User: The target is a NUDIX hydrolase from a Dehalococcoidia bacterium: MSETQPGRGRSRVTVLALDRWGSVLVGGEGPPSAILREGESADAGALRVFEETTGELLEELHLFRDGEANHHVYYCDPDLDLDDLDPPAGTSLRYVAPVEIDAIGLADEARTLLTRFVVSSAYRAMFH

The starting binder is this nanobody: EVKLVESGGGLVQPGGSLRLSCAASGFTFSIASMAWYRQTPGKQRDLVADIEGDGDTEYGDSVKGRFTISRDNTKNTVYLQMNSLKPEDTAVYYCTAVYLNRGSASGIEESWGQGTQVTVSS

Structure prediction before any mutation:
Amino acid sequence: MSETQPGRGRSRVTVLALDRWGSVLVGGEGPPSAILREGESADAGALRVFEETTGELLEELHLFRDGEANHHVYYCDPDLDLDDLDPPAGTSLRYVAPVEIDAIGLADEARTLLTRFVVSSAYRAMFH
Amino acid sequence: EVKLVESGGGLVQPGGSLRLSCAASGFTFSIASMAWYRQTPGKQRDLVADIEGDGDTEYGDSVKGRFTISRDNTKNTVYLQMNSLKPEDTAVYYCTAVYLNRGSASGIEESWGQGTQVTVSS
């Protein structure tokens, strides 16, 4: 396997997936998120992390933020039923409504990201 | 109490410039989405420019390259610099904010200022 390179960071990708009511899908630490693999594009990484987290393959993604602090953020509105998802063992998924964001114990970064998203024009455009 | 107070409107000749300001209070400004809309009589309100809490911006097609939105989070103020003004830019300009409010049913609230008139006329 390759040698480790101290201090070398790779980009992270996060997917903000909505249900029909405008709640955002999160796991225990926040929305589906992963470090991009070497040579992996951000959109490919977004599809991968969503499938790894939920068992679902997304057909459409929209870019919310590209590369701020090496973090690419995508969003989509697949309106998936939690009962149809197949998360890894030990992963609990839930939907978080905007009113719940500060009450559910998300890490500060995830809370800030969700808040920024739900007040954005991108979010508003998805609901009429 | 949320307040959005616009200033800087007025009468200007074609080709001129104006700078609108909007002072905001009553919500967490630094992560709120701020925007300018405009409305002419008998028409719907149109997006002029949008600026997110992280500084990301979007512009209406008719103002790209002529108008610049910016924000100063230390002053809780959003600005619209309007250059190369045309008679078609004549409208009432509204400052808007979208922010989290735990007291609302959805948790999200949108507020509008009273507007400031911009008139571009020879």
């Amino acid at each position: 396997m390759s040698e480790t390179q101290p201090g070398r960071g790779r980009s992270r990708v996060t997917v903000l997936a909505l249900d029909r009511w405008g709640s955002v899908l999160v796991g225990g630490e926040g929305p589906p998120s992963a470090i991009l693999r070497e040579g992996e594009s951000a959109d490919a990484g977004a599809l991968r992390v969503f499938e790894e987290t939920t068992g679902e393959l997304l057909e459409e993604l929209h870019l919310f933020r590209d590369g701020e602090a090496n973090h690419h953020v995508y969003y989509c509105d697949p309106d998936l039923d939690l009962d149809d998802l197949d998360p890894p063992a030990g992963t609990s998924l839930r939907y978080v409504a905007p009113v719940e964001i500060d009450a559910i114990g998300l890490a500060d970064e995830a809370r800030t990201l969700l808040t920024r998203f739900v007040v954005s024009s991108a979010y508003r455009a998805m609901f009429h | 109490e949320v307040k959005l107070v616009e200033s800087g409107g007025g009468l200007v000749q074609p080709g001129g410039s104006l700078r609108l300001s909007c002072a905001a209070s009553g919500f967490t400004f630094s992560i709120a989405s701020m925007a300018w809309y405009r409305q002419t009589p008998g028409k719907q309100r149109d997006l002029v420019a949008d600026i997110e809490g992280d500084g990301d911006t979007e512009y209406g097609d008719s103002v790209k390259g002529r108008f610049t939105i910016s924000r100063d989070n230390t002053k809780n103020t959003v600005y619209l610099q309007m250059n190369s003004l045309k008679p078609e830019d004549t409208a009432v300009y509204y400052c808007t904010a979208v922010y989290l409010n735990r007291g609302s049913a959805s948790g999200i609230e949108e507020s509008w200022g009273q507007g400031t008139q911009v008139t571009v006329s020879s």

Where does it sit?

Model: The site spans the target's helical stretches Pro98 to Ala103 and Thr112 to Arg124, plus the loop from Phe64 to Glu68. Numbering is sequential along each chain, not an antibody scheme. All structures and outcomes here are predictions, untested by experiment.

User: Binder Glu52, in CDR2, touches target Arg65 and Ser120 and hydrogen-bonds to the Ser121 backbone. Is E52D predicted to bind better, worse or the same?

Model: About the same. The shorter Asp52 holds no steady contact, suggesting that the glutamate contributes little. The parent sequence, meaning the best design so far, is unchanged.

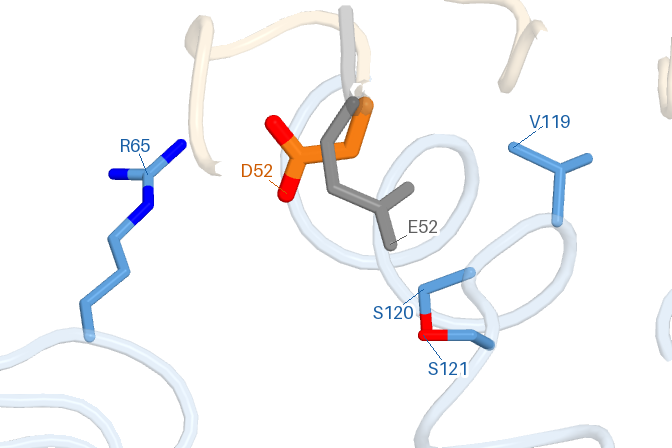
E52D beside target Arg65 and Ser121, with the old side chain gray, the new one orange and target residues blue. Throughout, dashed lines are the polar contacts of just the one model drawn; the text counts only contacts that most of the models share.

User: Ser106, in CDR3, grazes target Pro98 and Val99. Is S106Y predicted to strengthen or weaken binding?

Model: Neither, so Ser106 stays. Tyrosine meets target Pro98 and hydrogen-bonds with Trp21, Val99 and Tyr123, but these extra contacts bring no clear gain.

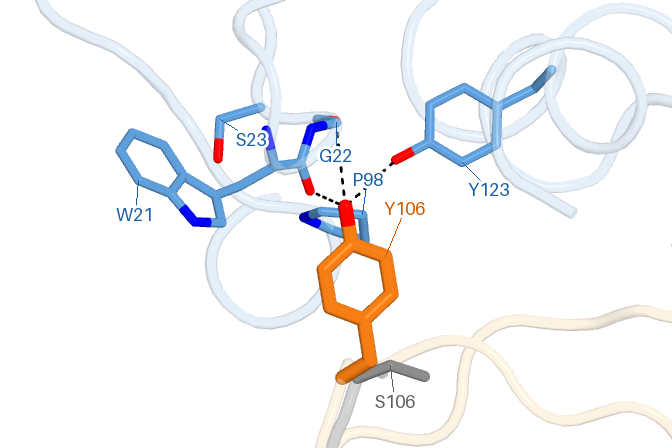
S106Y with target Trp21, Pro98 and Tyr123.

User: Ser33, in CDR1, touches target Val119, while Asp50 and Glu52 hydrogen-bond to target Ser121. How do S33W, D50Y and E52L together affect the computed favourability of binding?

Model: It drops sharply, and no reliable pose emerges. The two large rings may crowd the interface, though no single replacement can be blamed.

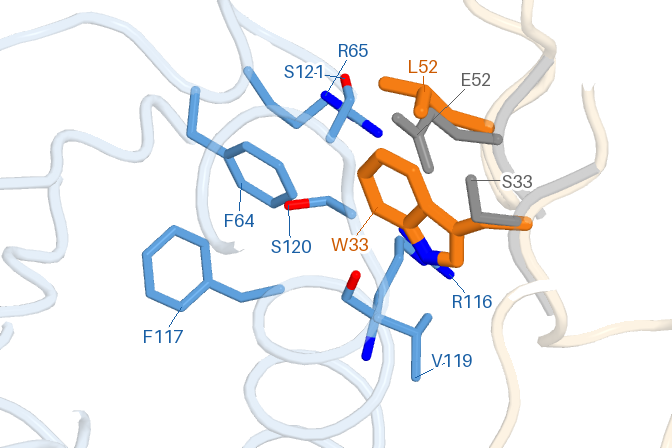
E52L and S33W overlaid on the parent pose, near target Arg65, Val119 and Ser121.

User: Asp54, in CDR2, forms salt bridges with target Arg65 and Arg116 but lies near Glu68. Is D54L, with S33F beside target Val119, predicted to be better, worse or the same?

Model: Better, and both enter the parent sequence. Phe33 rests against target Val119, Ser121 and Arg124, while Leu54 still touches Arg65 and Arg116. Broader packing and relief of charge repulsion could each contribute.

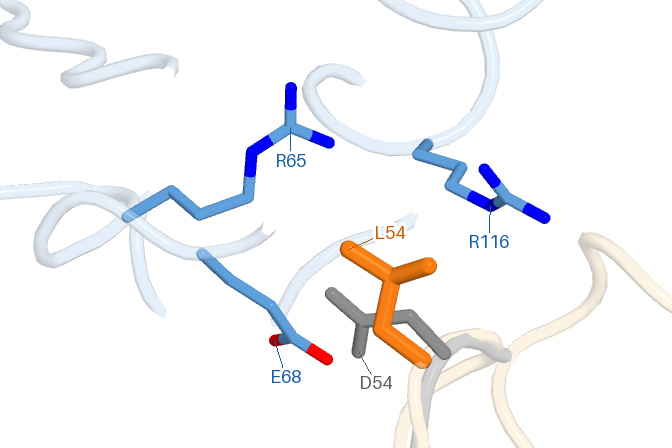
D54L with target Arg65, Glu68 and Arg116.

User: Ile108, in CDR3, nestles against target Pro98, Val118 and Tyr123. Should we expect I108N to strengthen or weaken binding?

Model: It is predicted to weaken it. Asparagine hydrogen-bonds to the target's Val118 backbone, which probably cannot repay the lost hydrophobic packing.

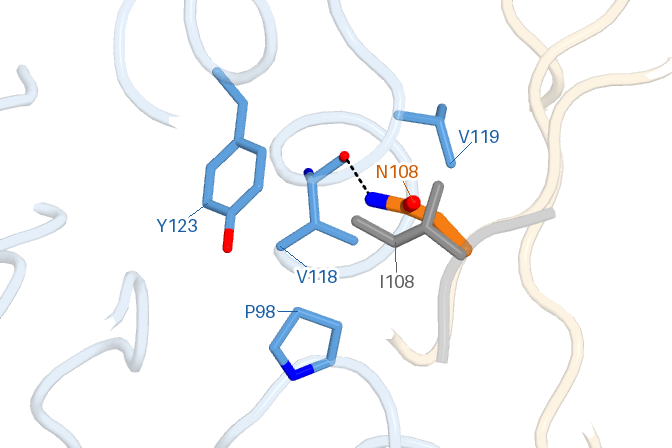
I108N with target Pro98, Val118 and Tyr123.

User: In CDR3, Leu100 contacts target Pro98, Ile101 and Thr115, and Gly107 skims Pro98 and Val99. How does predicted favourability respond to L100F with G107M?

Model: It falls steeply, leaving no dependable pose. One or both positions may lack room for added bulk.

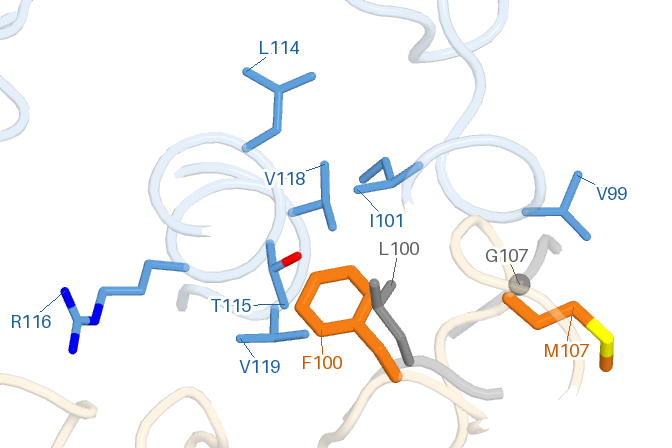
L100F and G107M overlaid on the parent pose, near target Val99, Ile101 and Thr115.

User: Glu52 now hydrogen-bonds to target Ser121. Is E52L alone modelled as better, worse or the same?

Model: Better, and it is carried forward. Leu52 lies against target Phe64 and Asp66, where a nonpolar group plausibly fits better than an acid. This points toward S33W or D50Y as the earlier triple variant's problem, although the parent differs.

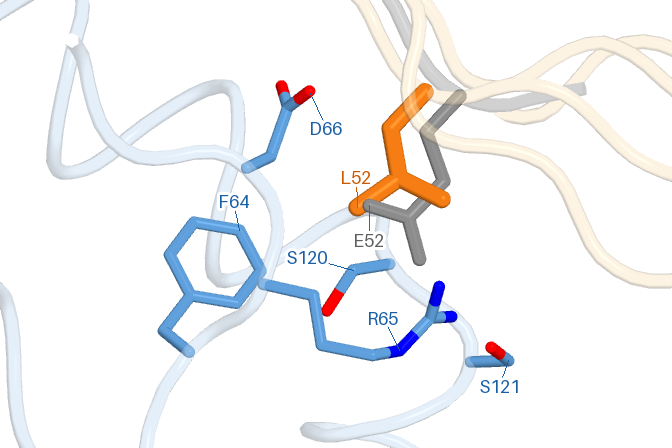
E52L with target Phe64, Asp66 and Ser121.

User: Leu54 touches target Asp66 and Arg116, and Ile108 covers target Pro98, Val118 and Tyr123. Is L54P with I108L predicted to strengthen or weaken binding?

Model: To weaken it. Leu108 keeps the same partners, but binder positions 53 and 54 lose their backbone hydrogen bonds to target Asp66. Proline lacks an amide hydrogen, making it the likelier cause, though it is not isolated.

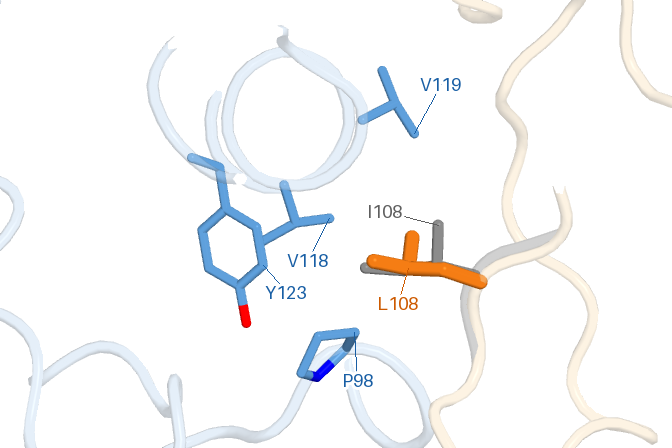
I108L with target Pro98, Val118 and Tyr123.

User: Thr57, in CDR2, has no steady contact, and Arg102, in CDR3, brushes target Val99, Asp102 and Ala103. What do T57W and R102V do to computed favourability?

Model: It goes down. Trp57 finds no partner and Val102 only grazes target Val99. Binder residues 52 to 54 lose contacts with target Asp66, so the harm may be indirect.

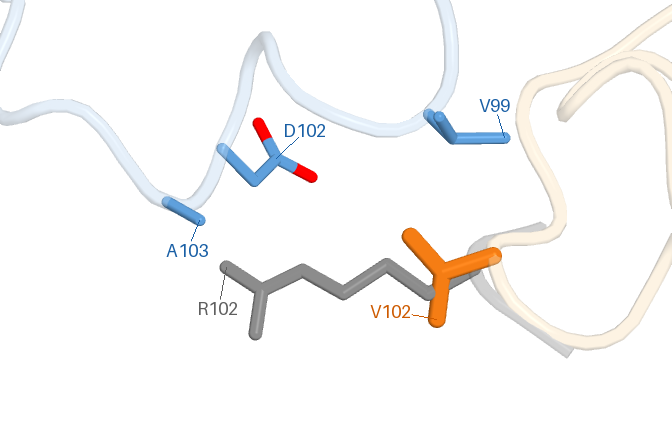
R102V with target Val99, Asp102 and Ala103.

User: Ile31, in CDR1, touches target Thr112, Thr115 and Arg116. Leu100 meets target Ile101 and Thr115, and Gly107 skims Pro98 and Val99. Is the I31Y, L100Y, G107L variant predicted to be better, worse or the same?

Model: Far worse, with no trustworthy placement. Enlarging positions 100 and 107 again accompanies a large loss, suggesting crowding, though Tyr31 may contribute.

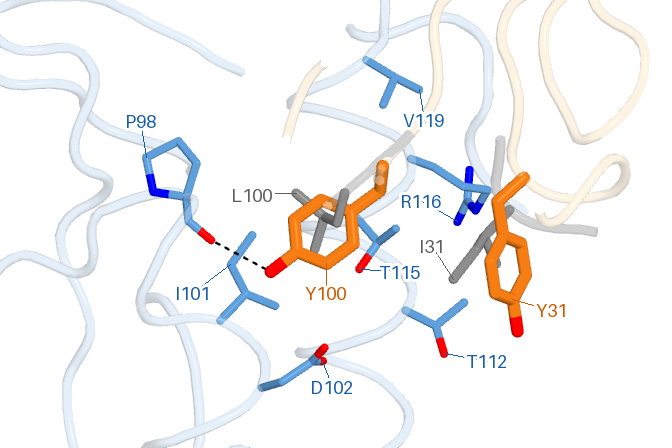
L100Y and I31Y with target Ile101, Thr112 and Thr115.

User: At that same Ile31 contact, is I31L expected to strengthen or weaken binding?

Model: It is predicted to strengthen it, and joins the parent sequence. Leu31 keeps target Thr112, Thr115 and Arg116, while Leu52 gains target Ser120. Leucine's branching may fit the helix better, but the contacts explain little.

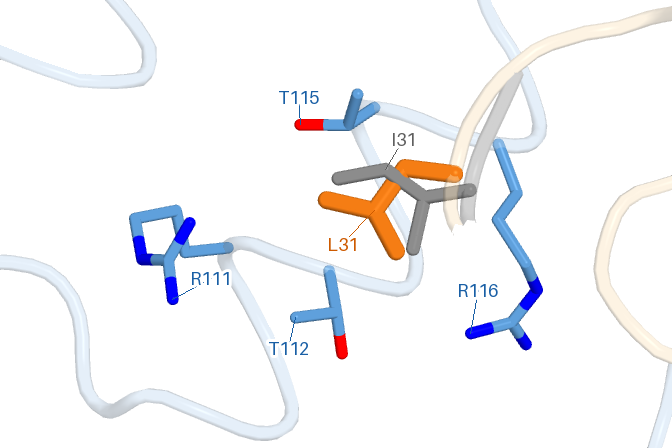
I31L with target Thr112, Thr115 and Arg116.

User: Leu54 lies against target Asp66 and Arg116, its backbone bonded to Asp66. How does reverting it, L54D, affect predicted favourability?

Model: It declines. Asp54 hydrogen-bonds to the target's Gly67 backbone but sits near Asp66, and binder residues 53 to 55 lose their backbone bonds there. Repulsion between the acids is the likely reason.

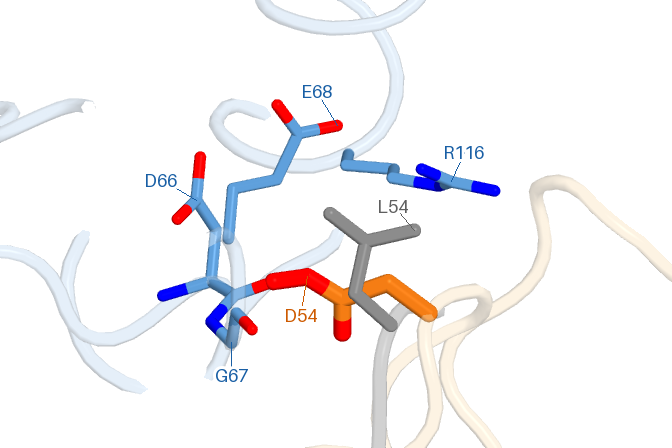
L54D with target Asp66, Gly67 and Arg116.

User: Asp56, in CDR2, has a salt bridge to target Arg65 and a backbone bond to Asp66. Is D56T modelled as better, worse or the same?

Model: About the same, so the parent stands. Threonine adds hydrogen bonds to target Asp66 and the Arg65 backbone, perhaps offsetting the lost salt bridge.

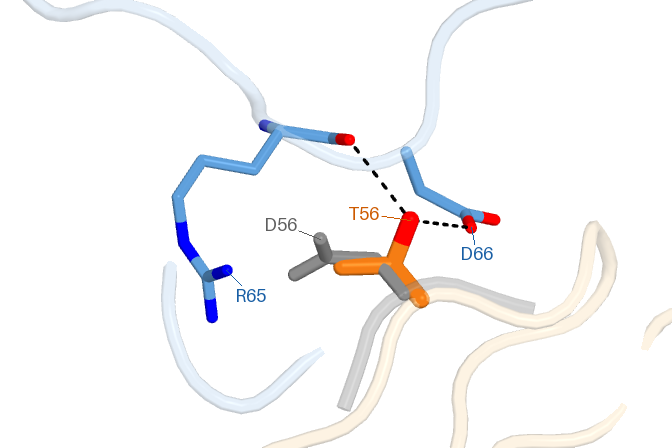
D56T with target Arg65 and Asp66.

User: Asp50 and Ala105 lightly touch target Ser121 and Val99 respectively, and Ile108 sits on target Pro98, Val118 and Tyr123. Are D50L, A105V and I108W together predicted to strengthen or weaken binding?

Model: To weaken it greatly, with no reliable pose. Tryptophan may overfill that patch, or losing Asp50 may matter, as both variants replacing it fare badly.

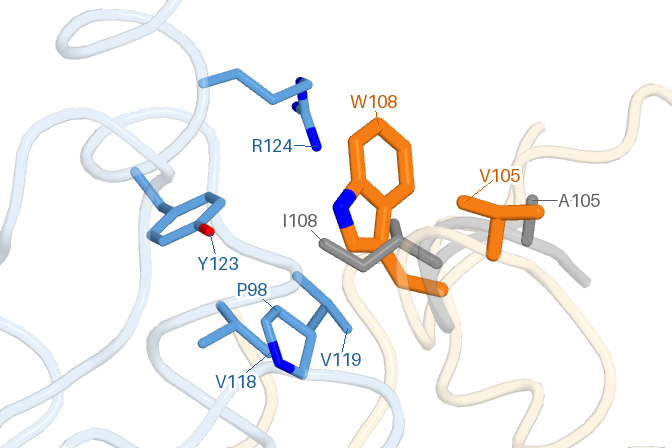
I108W and A105V overlaid on the parent pose, near target Pro98, Val118 and Tyr123.

User: Asn101, in CDR3, makes no lasting target contact. How does N101D affect computed favourability?

Model: It is essentially unaffected, and Asn101 stays. Aspartate also finds no partner, which probably explains why.

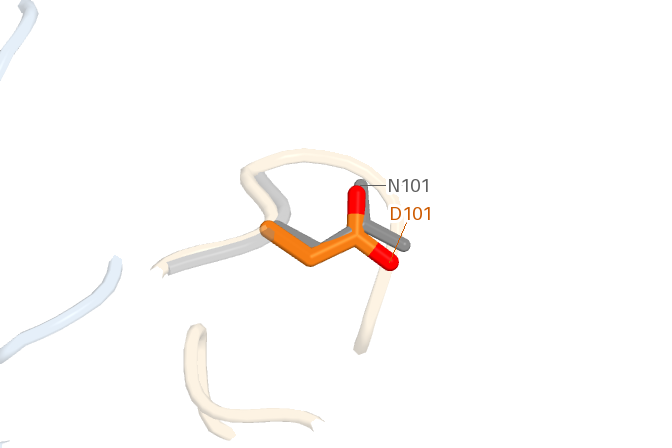
N101D, with no target residue close enough to draw.

User: Gly53, in CDR2, bonds through its backbone to target Asp66. Is G53A predicted to be better, worse or the same?

Model: About the same, leaving the parent unchanged. Alanine keeps that bond and reaches target Arg116, while binder Gly55 loses its bond to Asp66, possibly an even trade.

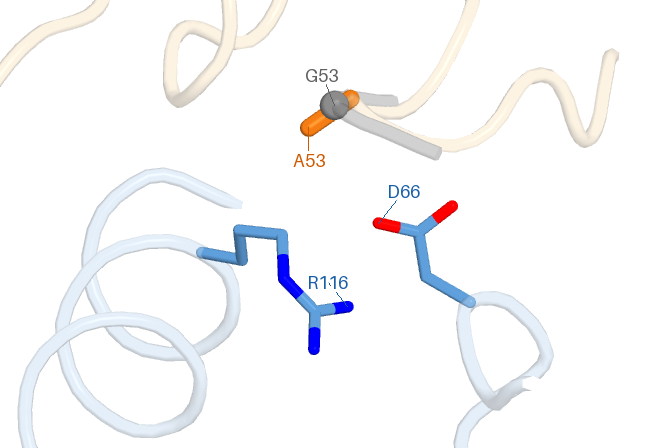
G53A with target Asp66 and Arg116.

User: Leu52 touches target Phe64, Asp66 and Ser120. Gly53 and Asp56 bond to target Asp66, and Asp56 also pairs with Arg65. Is combining L52Y, G53A and D56T expected to strengthen or weaken binding?

Model: It is predicted to strengthen it, and all three are kept. Tyr52 retains leucine's partners and hydrogen-bonds to target Ser121, as does binder Glu58. Ala53 meets target Arg116, and Thr56 bonds to target Arg65 and Asp66. Since G53A and D56T are each neutral alone, the gain may come from tyrosine or from the combination.

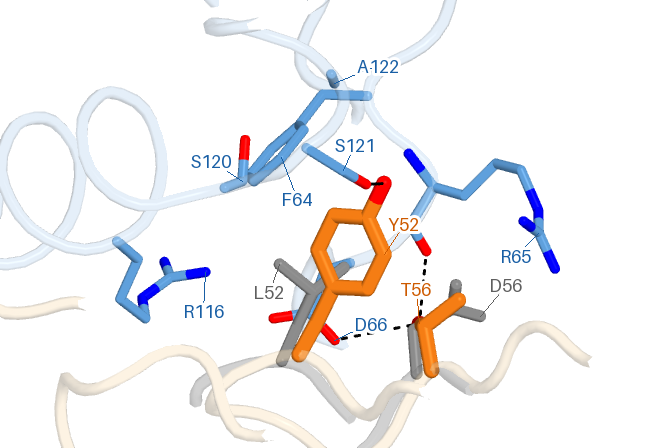
L52Y and D56T with target Phe64, Arg65, Asp66 and Ser121.

User: Glu58, in CDR2, has a salt bridge to target Arg65 besides that Ser121 bond. How does E58Q affect predicted favourability?

Model: It hardly moves, so Glu58 stays. Glutamine keeps the hydrogen bond, suggesting that the salt bridge adds little.

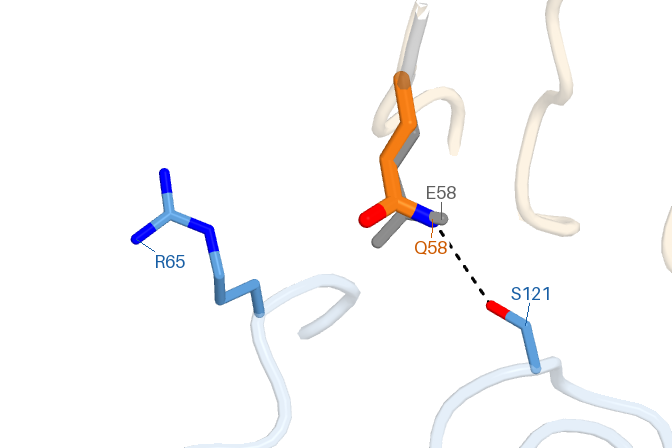
E58Q with target Arg65 and Ser121.

User: Which design is best overall?

Model: The one carrying I31L, S33F, E52Y, G53A, D54L and D56T, which has a confidently modelled interface and is predicted to bind far better than the start: EVKLVESGGGLVQPGGSLRLSCAASGFTFSLAFMAWYRQTPGKQRDLVADIYALGTTEYGDSVKGRFTISRDNTKNTVYLQMNSLKPEDTAVYYCTAVYLNRGSASGIEESWGQGTQVTVSS

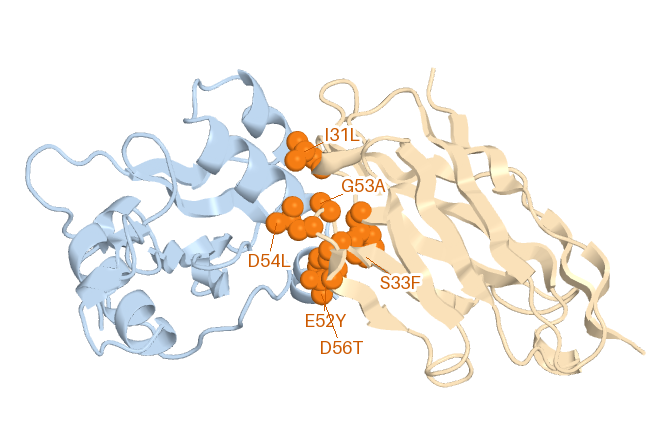
The final complex, with the target pale blue, the binder pale orange and the changed side chains as orange spheres.

User: What does this target want from a binder?

Model: The predictions favor nonpolar side chains against its helices: binder Leu31 on target Thr112, Thr115 and Arg116, binder Phe33 and Val98 on target Val119, and binder Leu100 and Ile108 around target Pro98. In CDR2, they favor uncharged packing residues, Tyr52 against target Phe64 and Leu54 against target Arg116, with the backbone of residues 53 to 56 hydrogen-bonded to target Asp66. Individual salt bridges to target Arg65 appear dispensable.

They disfavor aspartate at binder position 54 and polar asparagine at 108. Proline at 54 and larger residues at 50, 100, 107 and 108 also look risky, though that evidence comes only from combined replacements.